Mutating a minibinder against a maleylpyruvate isomerase domain

Target, the metal-binding domain of a mycothiol-dependent maleylpyruvate isomerase protein from Ornatilinea apprima: MLERLREFAARATQADLCQPMPAGWTVSAVLAHLAFWDTRASTLMRQWQAEGITPSPIDVDVINEVTRPLCLAIEPRAALELMLRCAAEVDALIEASDPAFLRQMETDGQTVHLNRGQHRRTHLTEIYQALGWAPDAQQE

Starting binder, 79 residues: SEEEELLRKIIRDNPNFNTKGQEEFIRELLSSPEFRKVLKKAVKAYKKAEAGDKKAEAEYEELKIELYRFMNDLIFSKE

Predicted starting complex, target first:
């Protein structure tokens, strides 16, 4: 899934990154949004590895509303670079994590979704649609 | 129903899920036939576990993990 983010990054122009999307988003703001959720995941996992797993309840709708203006404020190319860095970092962290720790997260019902690829596919599909790009045949 | 009662108990007992408008969350979970299949199994295992069946206790814990996966998927799908 990280390869598809890199393929997008290689193809996207500045105009593509500025393209409006529904509900007051832009393409670049959605990239920053992906970075936010990847960073939340990696931040919590690092804390839990050091200090033990603790509850982390979440109100996704409120968080998305709060972060939208922040995501919109990020310079488009910076948002793209941030998304790539955060995605690589969280994927590497998950890959390097002790399987017992990952299972403990699942046993405790934590609100960090380890399948980061599903989130990325969902938003890339929306971005491709907004840009008029051909859909990715692998997304079903 | 027993399924709803157990689901509410599971949500109440886990601080990660016991913070949102629970009625809408519960309604969305129960709208999934796949979720309801797992929940039905969890009710059966839970009742046997309460009666002292240690094999059912282990089964119930594994079924809870499956239920947590549905809950996390639902939360994450709204991002």
């Amino acid at each position: 899934m990280l390869e598809r983010l890199r393929e997008f990054a290689a193809r996207a122009t500045q105009a593509d990154l500025c393209q409006p999307m529904p509900a007051g988003w832009t393409v670049s703001a959605v990239l920053a949004h992906l970075a936010f959720w990847d960073t939340r995941a990696s931040t919590l996992m690092r804390q839990w590895q050091a200090e033990g797993i603790t509850p982390s309840p979440i109100d996704v709708d409120v968080i998305n509303e709060v972060t939208r203006p922040l995501c919109l404020a990020i310079e488009p190319r910076a948002a793209l670079e941030l998304m790539l860095r955060c995605a690589a970092e969280v994927d590497a962290l998950i890959e390097a994590s002790d399987p017992a720790f990952l299972r403990q997260m699942e046993t405790d019902g934590q609100t960090v979704h380890l399948n980061r690829g599903q989130h990325r596919r969902t938003h890339l599909t929306e971005i491709y649609q907004a840009l008029g790009w051909a859909p990715d045949a692998q997304q079903e | 129903s027993e399924e709803e009662e157990l689901l509410r108990k599971i949500i109440r007992d886990n601080p990660n899920f016991n913070t949102k408008g629970q009625e809408e969350f519960i309604r969305e979970l129960l709208s999934s036939p796949e979720f309801r299949k797992v929940l039905k199994k969890a009710v059966k295992a839970y009742k046997k576990a309460e009666a002292g069946d240690k094999k059912a206790e282990a089964e119930y814990e594994e079924l809870k993990i499956e239920l947590y996966r549905f809950m996390n998927d639902l939360i994450f799908s709204k991002e």

The site takes in target loop residues P55, S56 and G109, a polar helical stretch from R103 to D108, and a patch around W37, V60 and H119. The binder meets it with a loop at positions 14 to 17, its fourth helix and its final residue, E79. All structures and binding effects here are computed and may be mistaken. Each round mutates the working design, the best so far.

Round 1 changes P to I at position 15 and D to N at position 73. With these mutations, the predicted interaction is undermined. Binder P15 rests against target P55, while D73 has no stable partner. Losing proline's rigid ring may loosen the loop, but the variant has no reliable pose in which to check this.

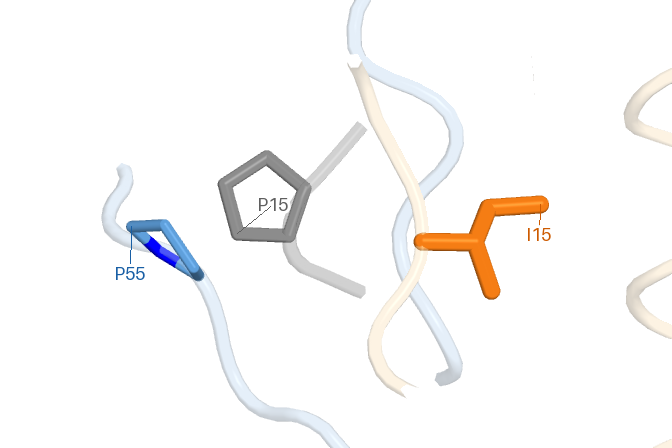
P to I at position 15 beside target P55, overlaid on the earlier pose, with the old side chain gray, the new one orange and the target blue. Each close-up shows one of several predicted models, with close polar atoms joined by dashes; the text goes by what most predictions agree on, which may be fewer bonds.

Round 2 changes P to A at position 15 and F to Y at position 17. If both are introduced, binding is expected to suffer. Alanine offers target P55 less surface, and tyrosine adds a hydroxyl to the ring that lies on target G109. Either could matter, and the new contacts are uncertain.

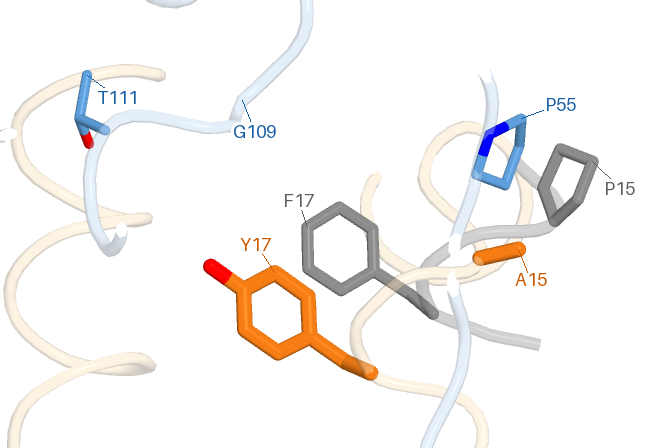
P to A at position 15 and F to Y at position 17, with target P55, G109 and T111.

Round 3 changes N to L at position 14 and E to D at position 79. The variant's predicted affinity is far lower than the working design's. Binder N14 hydrogen bonds to the backbone of target D108, which a leucine side chain cannot do. Aspartate shortens the residue that lies against target W37, V60 and H119. With no trustworthy pose, the two effects cannot be separated.

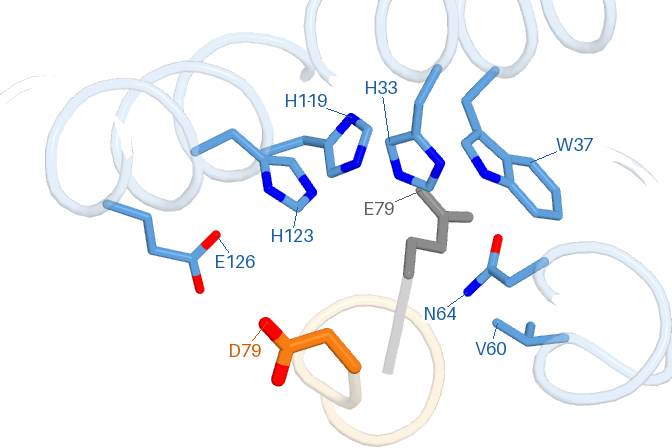
E to D at position 79, overlaid on the earlier pose, near target W37, V60, H119 and H123.

Round 4 changes F to Y at position 17 and E to R at position 79. The pair produces looser predicted binding. Arginine puts a longer, positive side chain where glutamate hydrogen bonds to target H119, and tyrosine again alters the ring over target G109. The variant's placement is unresolved.

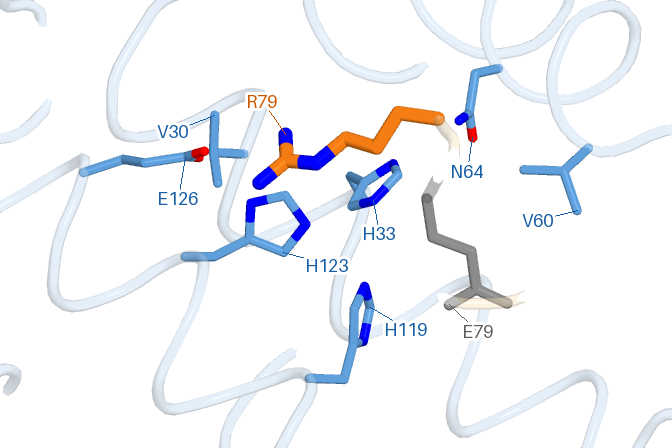
E to R at position 79, overlaid on the earlier pose, near target H33, V60, H119 and E126.

Round 5 changes P to W at position 15 and E to R at position 62. The computed affinity trails that of the working design. Tryptophan is much bulkier than the proline facing target P55, and arginine turns a salt bridge with target R103 into a possible repulsion. No dependable pose shows which matters.

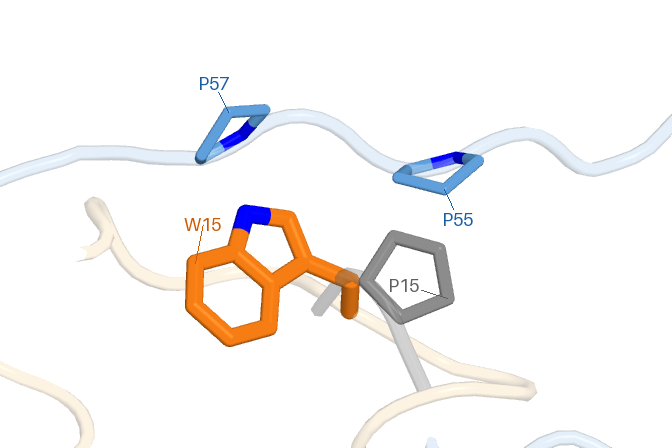
P to W at position 15, with target P55 and P57.

Round 6 changes R to N at position 69 and E to D at position 79. Carrying both, the binder is about unchanged in predicted binding. Position 69 trades its salt bridge with target E106 for a hydrogen bond to target T111. D79 keeps the hydrogen bond to target H119 but now lies against H33, while binder F76 leaves H119 for target W37, I58 and V60. The phenyl ring may compensate by covering hydrophobic surface that E79 vacates. Since aspartate is tolerated here, suspicion for round 3 shifts toward L14.

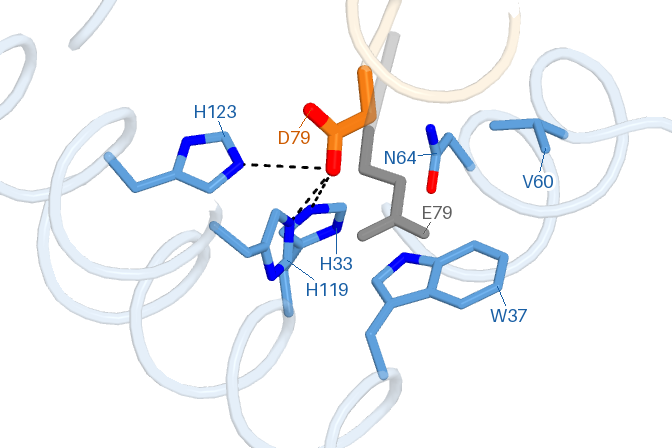
E to D at position 79, with target H33, W37, V60 and H119.

Round 7 changes K to I at position 20 and E to D at position 62. The modelled interaction is essentially undisturbed. Neither side chain at position 20 holds a lasting contact. The shorter D62 loses the salt bridge to target R103, and binder N16 gains a hydrogen bond to the backbone of target D108. The bridge seems dispensable, though that gain could mask its loss.

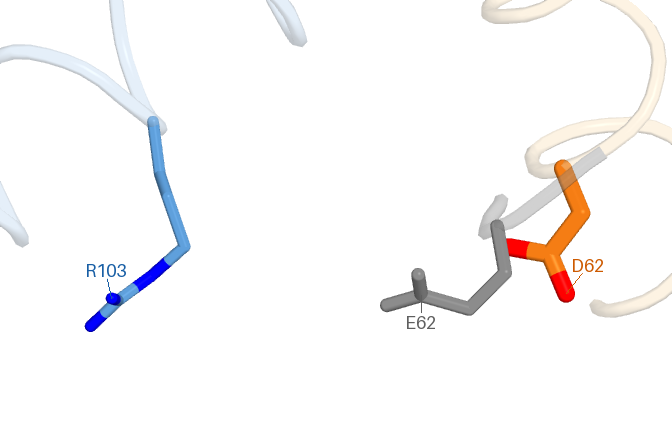
E to D at position 62, with target R103.

Round 8 changes N to L at position 14 and I to V at position 75. The predicted verdict is impaired binding, without a credible pose. Binder I75 only grazes target V60, whereas leucine again removes the amide that bonds to the backbone of target D108. That makes position 14 the likelier cause.

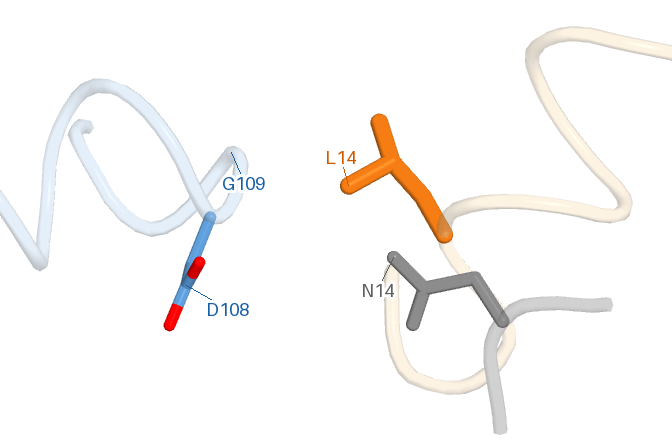
N to L at position 14, with target D108 and G109.

Round 9 changes N to Y at position 72 and F to Y at position 76. This variant has lower predicted affinity. Binder N72 skims target G109, Q110 and T111, and F76 leans on target H119. Both side chains grow, so crowding is plausible, although the new arrangement is uncertain.

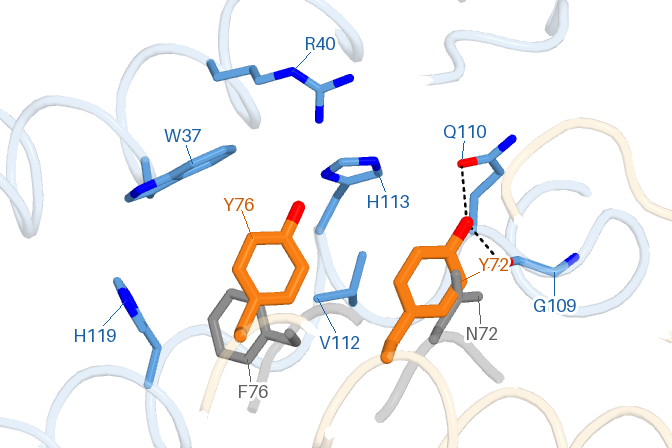
N to Y at position 72 and F to Y at position 76, near target W37, G109, V112 and H119.

Round 10 changes F to T at position 17 and E to Q at position 62. Together they give looser computed binding and no settled pose. Glycine has no side chain, so target G109 offers flat backbone that probably suits a phenyl ring better than a short threonine. Glutamine also removes the charge opposite target R103, though round 7 suggests that bridge matters little.

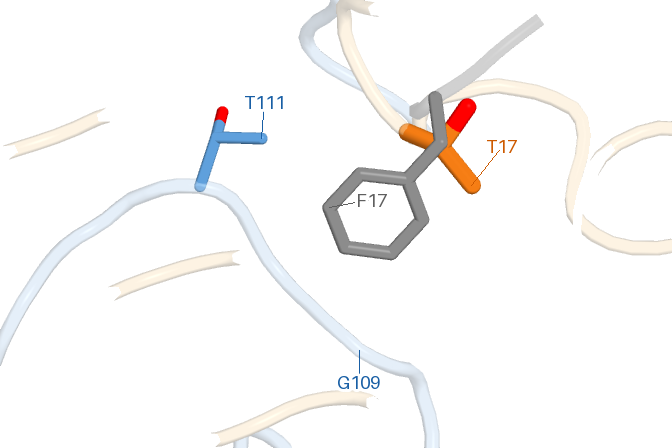
F to T at position 17, overlaid on the earlier pose, with target G109 and T111.

Round 11 changes F to D at position 76 and E to Q at position 79. The expected affinity roughly equals that of the working design. Position 76 moves from target H119 to V112. Q79 stays against target W37, V60 and H119 but loses the hydrogen bond to H119. Apparently neither the ring at 76 nor the charge at 79 is essential.

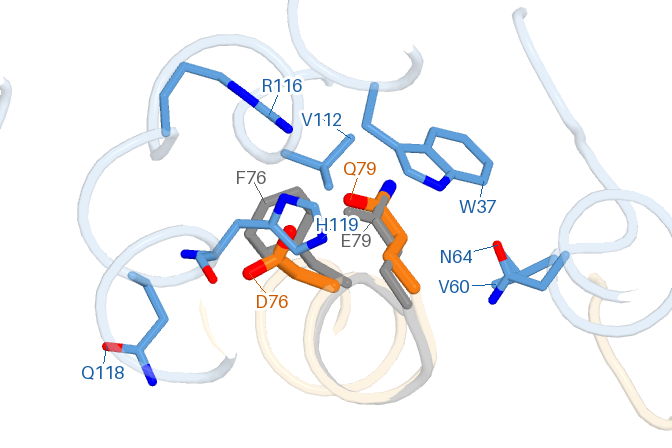
F to D at position 76 and E to Q at position 79, with target W37, V60, V112 and H119.

Round 12 changes Y to K at position 68 and F to R at position 76. Carrying these, the binder is impaired in predicted binding and cannot be placed reliably. Lysine removes the ring that covers target D108 and G109. Arginine brings length and positive charge near target R116, which may be unfavorable.

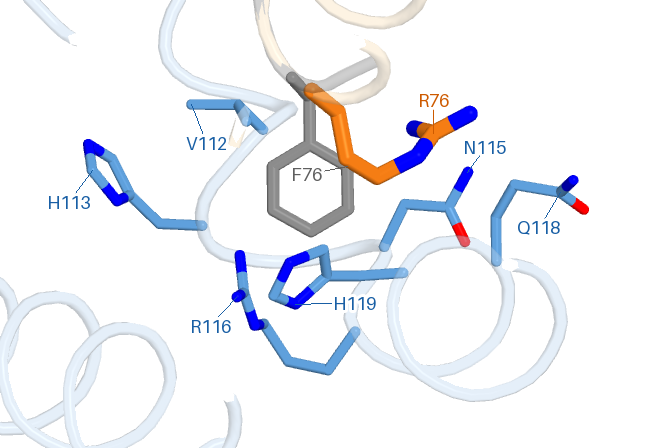
F to R at position 76, near target V112, N115, R116 and H119.

Round 13 changes P to S at position 15 and I to V at position 65. The modelled interaction is weakened, and its geometry is unclear. Serine is more flexible and polar than the proline on target P55, and valine trims the side chain lying on target E106 and T107. Every replacement of P15 so far accompanies a loss, hinting that proline matters, though none is tested alone.

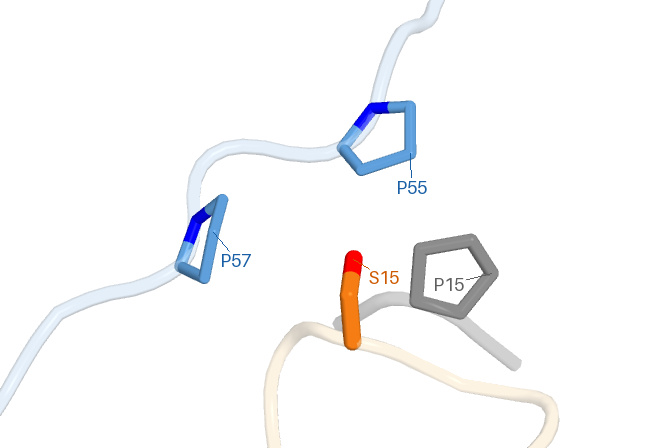
P to S at position 15, with target P55 and P57.

Round 14 changes F to Y at position 17 and E to D at position 62. With both in place, binding is predicted to worsen, and no clear pose emerges. Since D62 is tolerated in round 7, tyrosine is the stronger suspect. Its hydroxyl may fit poorly near target G109.

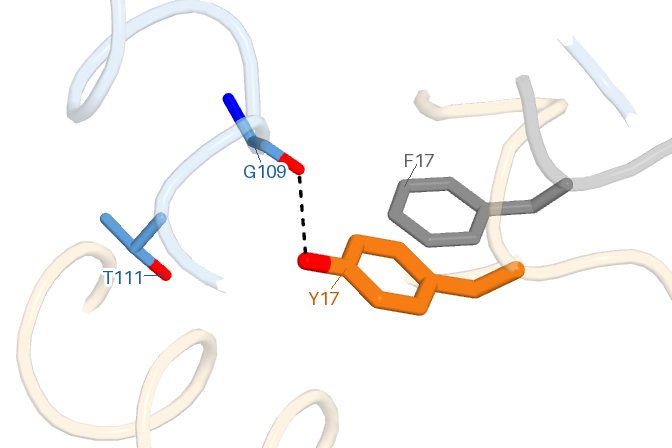
F to Y at position 17, with target G109 and T111.

Round 15 changes K to N at position 20 and F to T at position 76. The variant's predicted affinity is far higher than the working design's. N20 only brushes target D59. T76 keeps contact with target H119, adds N115 and Q118, and hydrogen bonds to N115. Nearby, binder D73 also bonds to N115 and binder N72 settles on target T111. In the loop, binder N16 gives up target P55 and bonds to the D108 backbone. A small hydroxyl-bearing residue may let the helix seat more closely, though neither mutation is isolated. Both enter the working design.

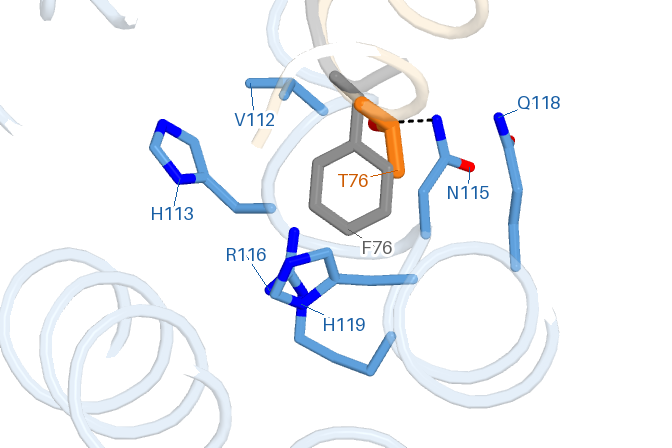
F to T at position 76, with target V112, N115, Q118 and H119.

Round 16 changes D to K at position 73 and E to Q at position 79. The pair produces tighter predicted binding. K73 keeps a backbone hydrogen bond to target Q118 but loses the bond to N115. In the working design, binder E79 now forms a salt bridge with target R116. Q79 makes a hydrogen bond there instead, stays against target W37 and H119, and loses a backbone bond to H123. These contacts do not explain the gain, though shedding negative charge might help against a target with many acidic residues. Both mutations are carried forward.

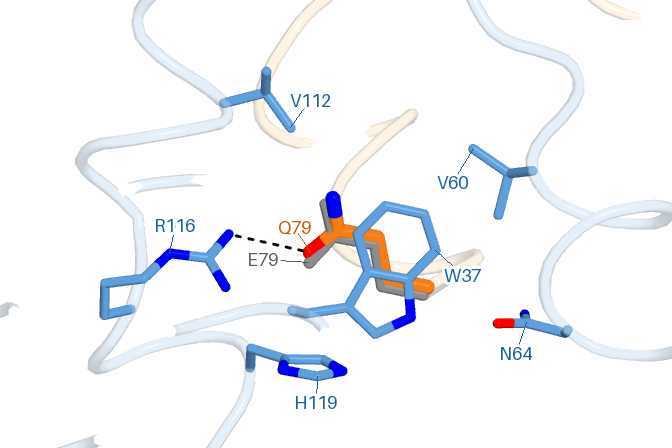
E to Q at position 79, with target W37, R116 and H119.

Round 17 changes E to Q at position 62 and I to V at position 65. The computed affinity about matches that of the working design, which is kept. Position 62 has no steady partner before or after, and V65 retains target T107 while also touching E106. This tolerance points toward T17 and S15 as the trouble in rounds 10 and 13, although the background has changed.

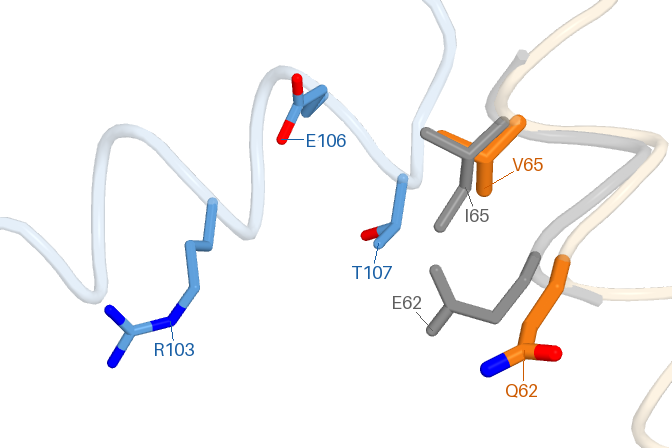
E to Q at position 62 and I to V at position 65, with target R103, E106 and T107.

The best design is that of round 16, with N20, K73, T76 and Q79. It has a confidently modelled interface and is predicted to bind far better than the start.

Final binder: SEEEELLRKIIRDNPNFNTNGQEEFIRELLSSPEFRKVLKKAVKAYKKAEAGDKKAEAEYEELKIELYRFMNKLITSKQ

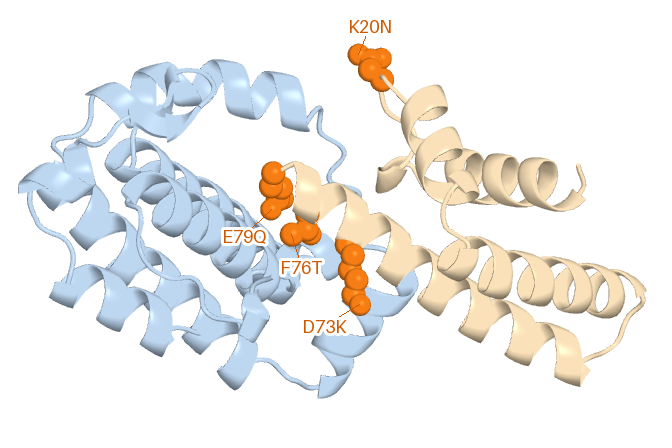
The final complex, with the target pale blue, the binder pale orange and the mutated side chains as orange spheres.

For this target, the predictions favor a binder loop that keeps N14 and N16 for hydrogen bonds to the target backbone at D108 and S56, a rigid P15 against target P55, and a plain phenyl ring at 17 over target G109. Along the fourth helix, they favor isoleucine or valine at 65 against target T107, Y68 over D108 and G109, and a compact polar N72 bonding to T111 and the neighboring backbone. Binder I75 covers target V112, and the backbones of K73 and K78 bond to target Q118 and N64. A small threonine suits position 76, beside target N115, Q118 and H119, and a neutral glutamine suits 79, between W37, H119 and R116. The starting salt bridges from positions 62 and 69 appear optional.

The predictions disfavor replacing N14, P15, F17 or Y68, putting tyrosine at 72 or 76, and putting arginine at 76 or 79. All of this comes from paired mutations, so the recurring losses at positions 14, 15 and 17 are the firmest warnings.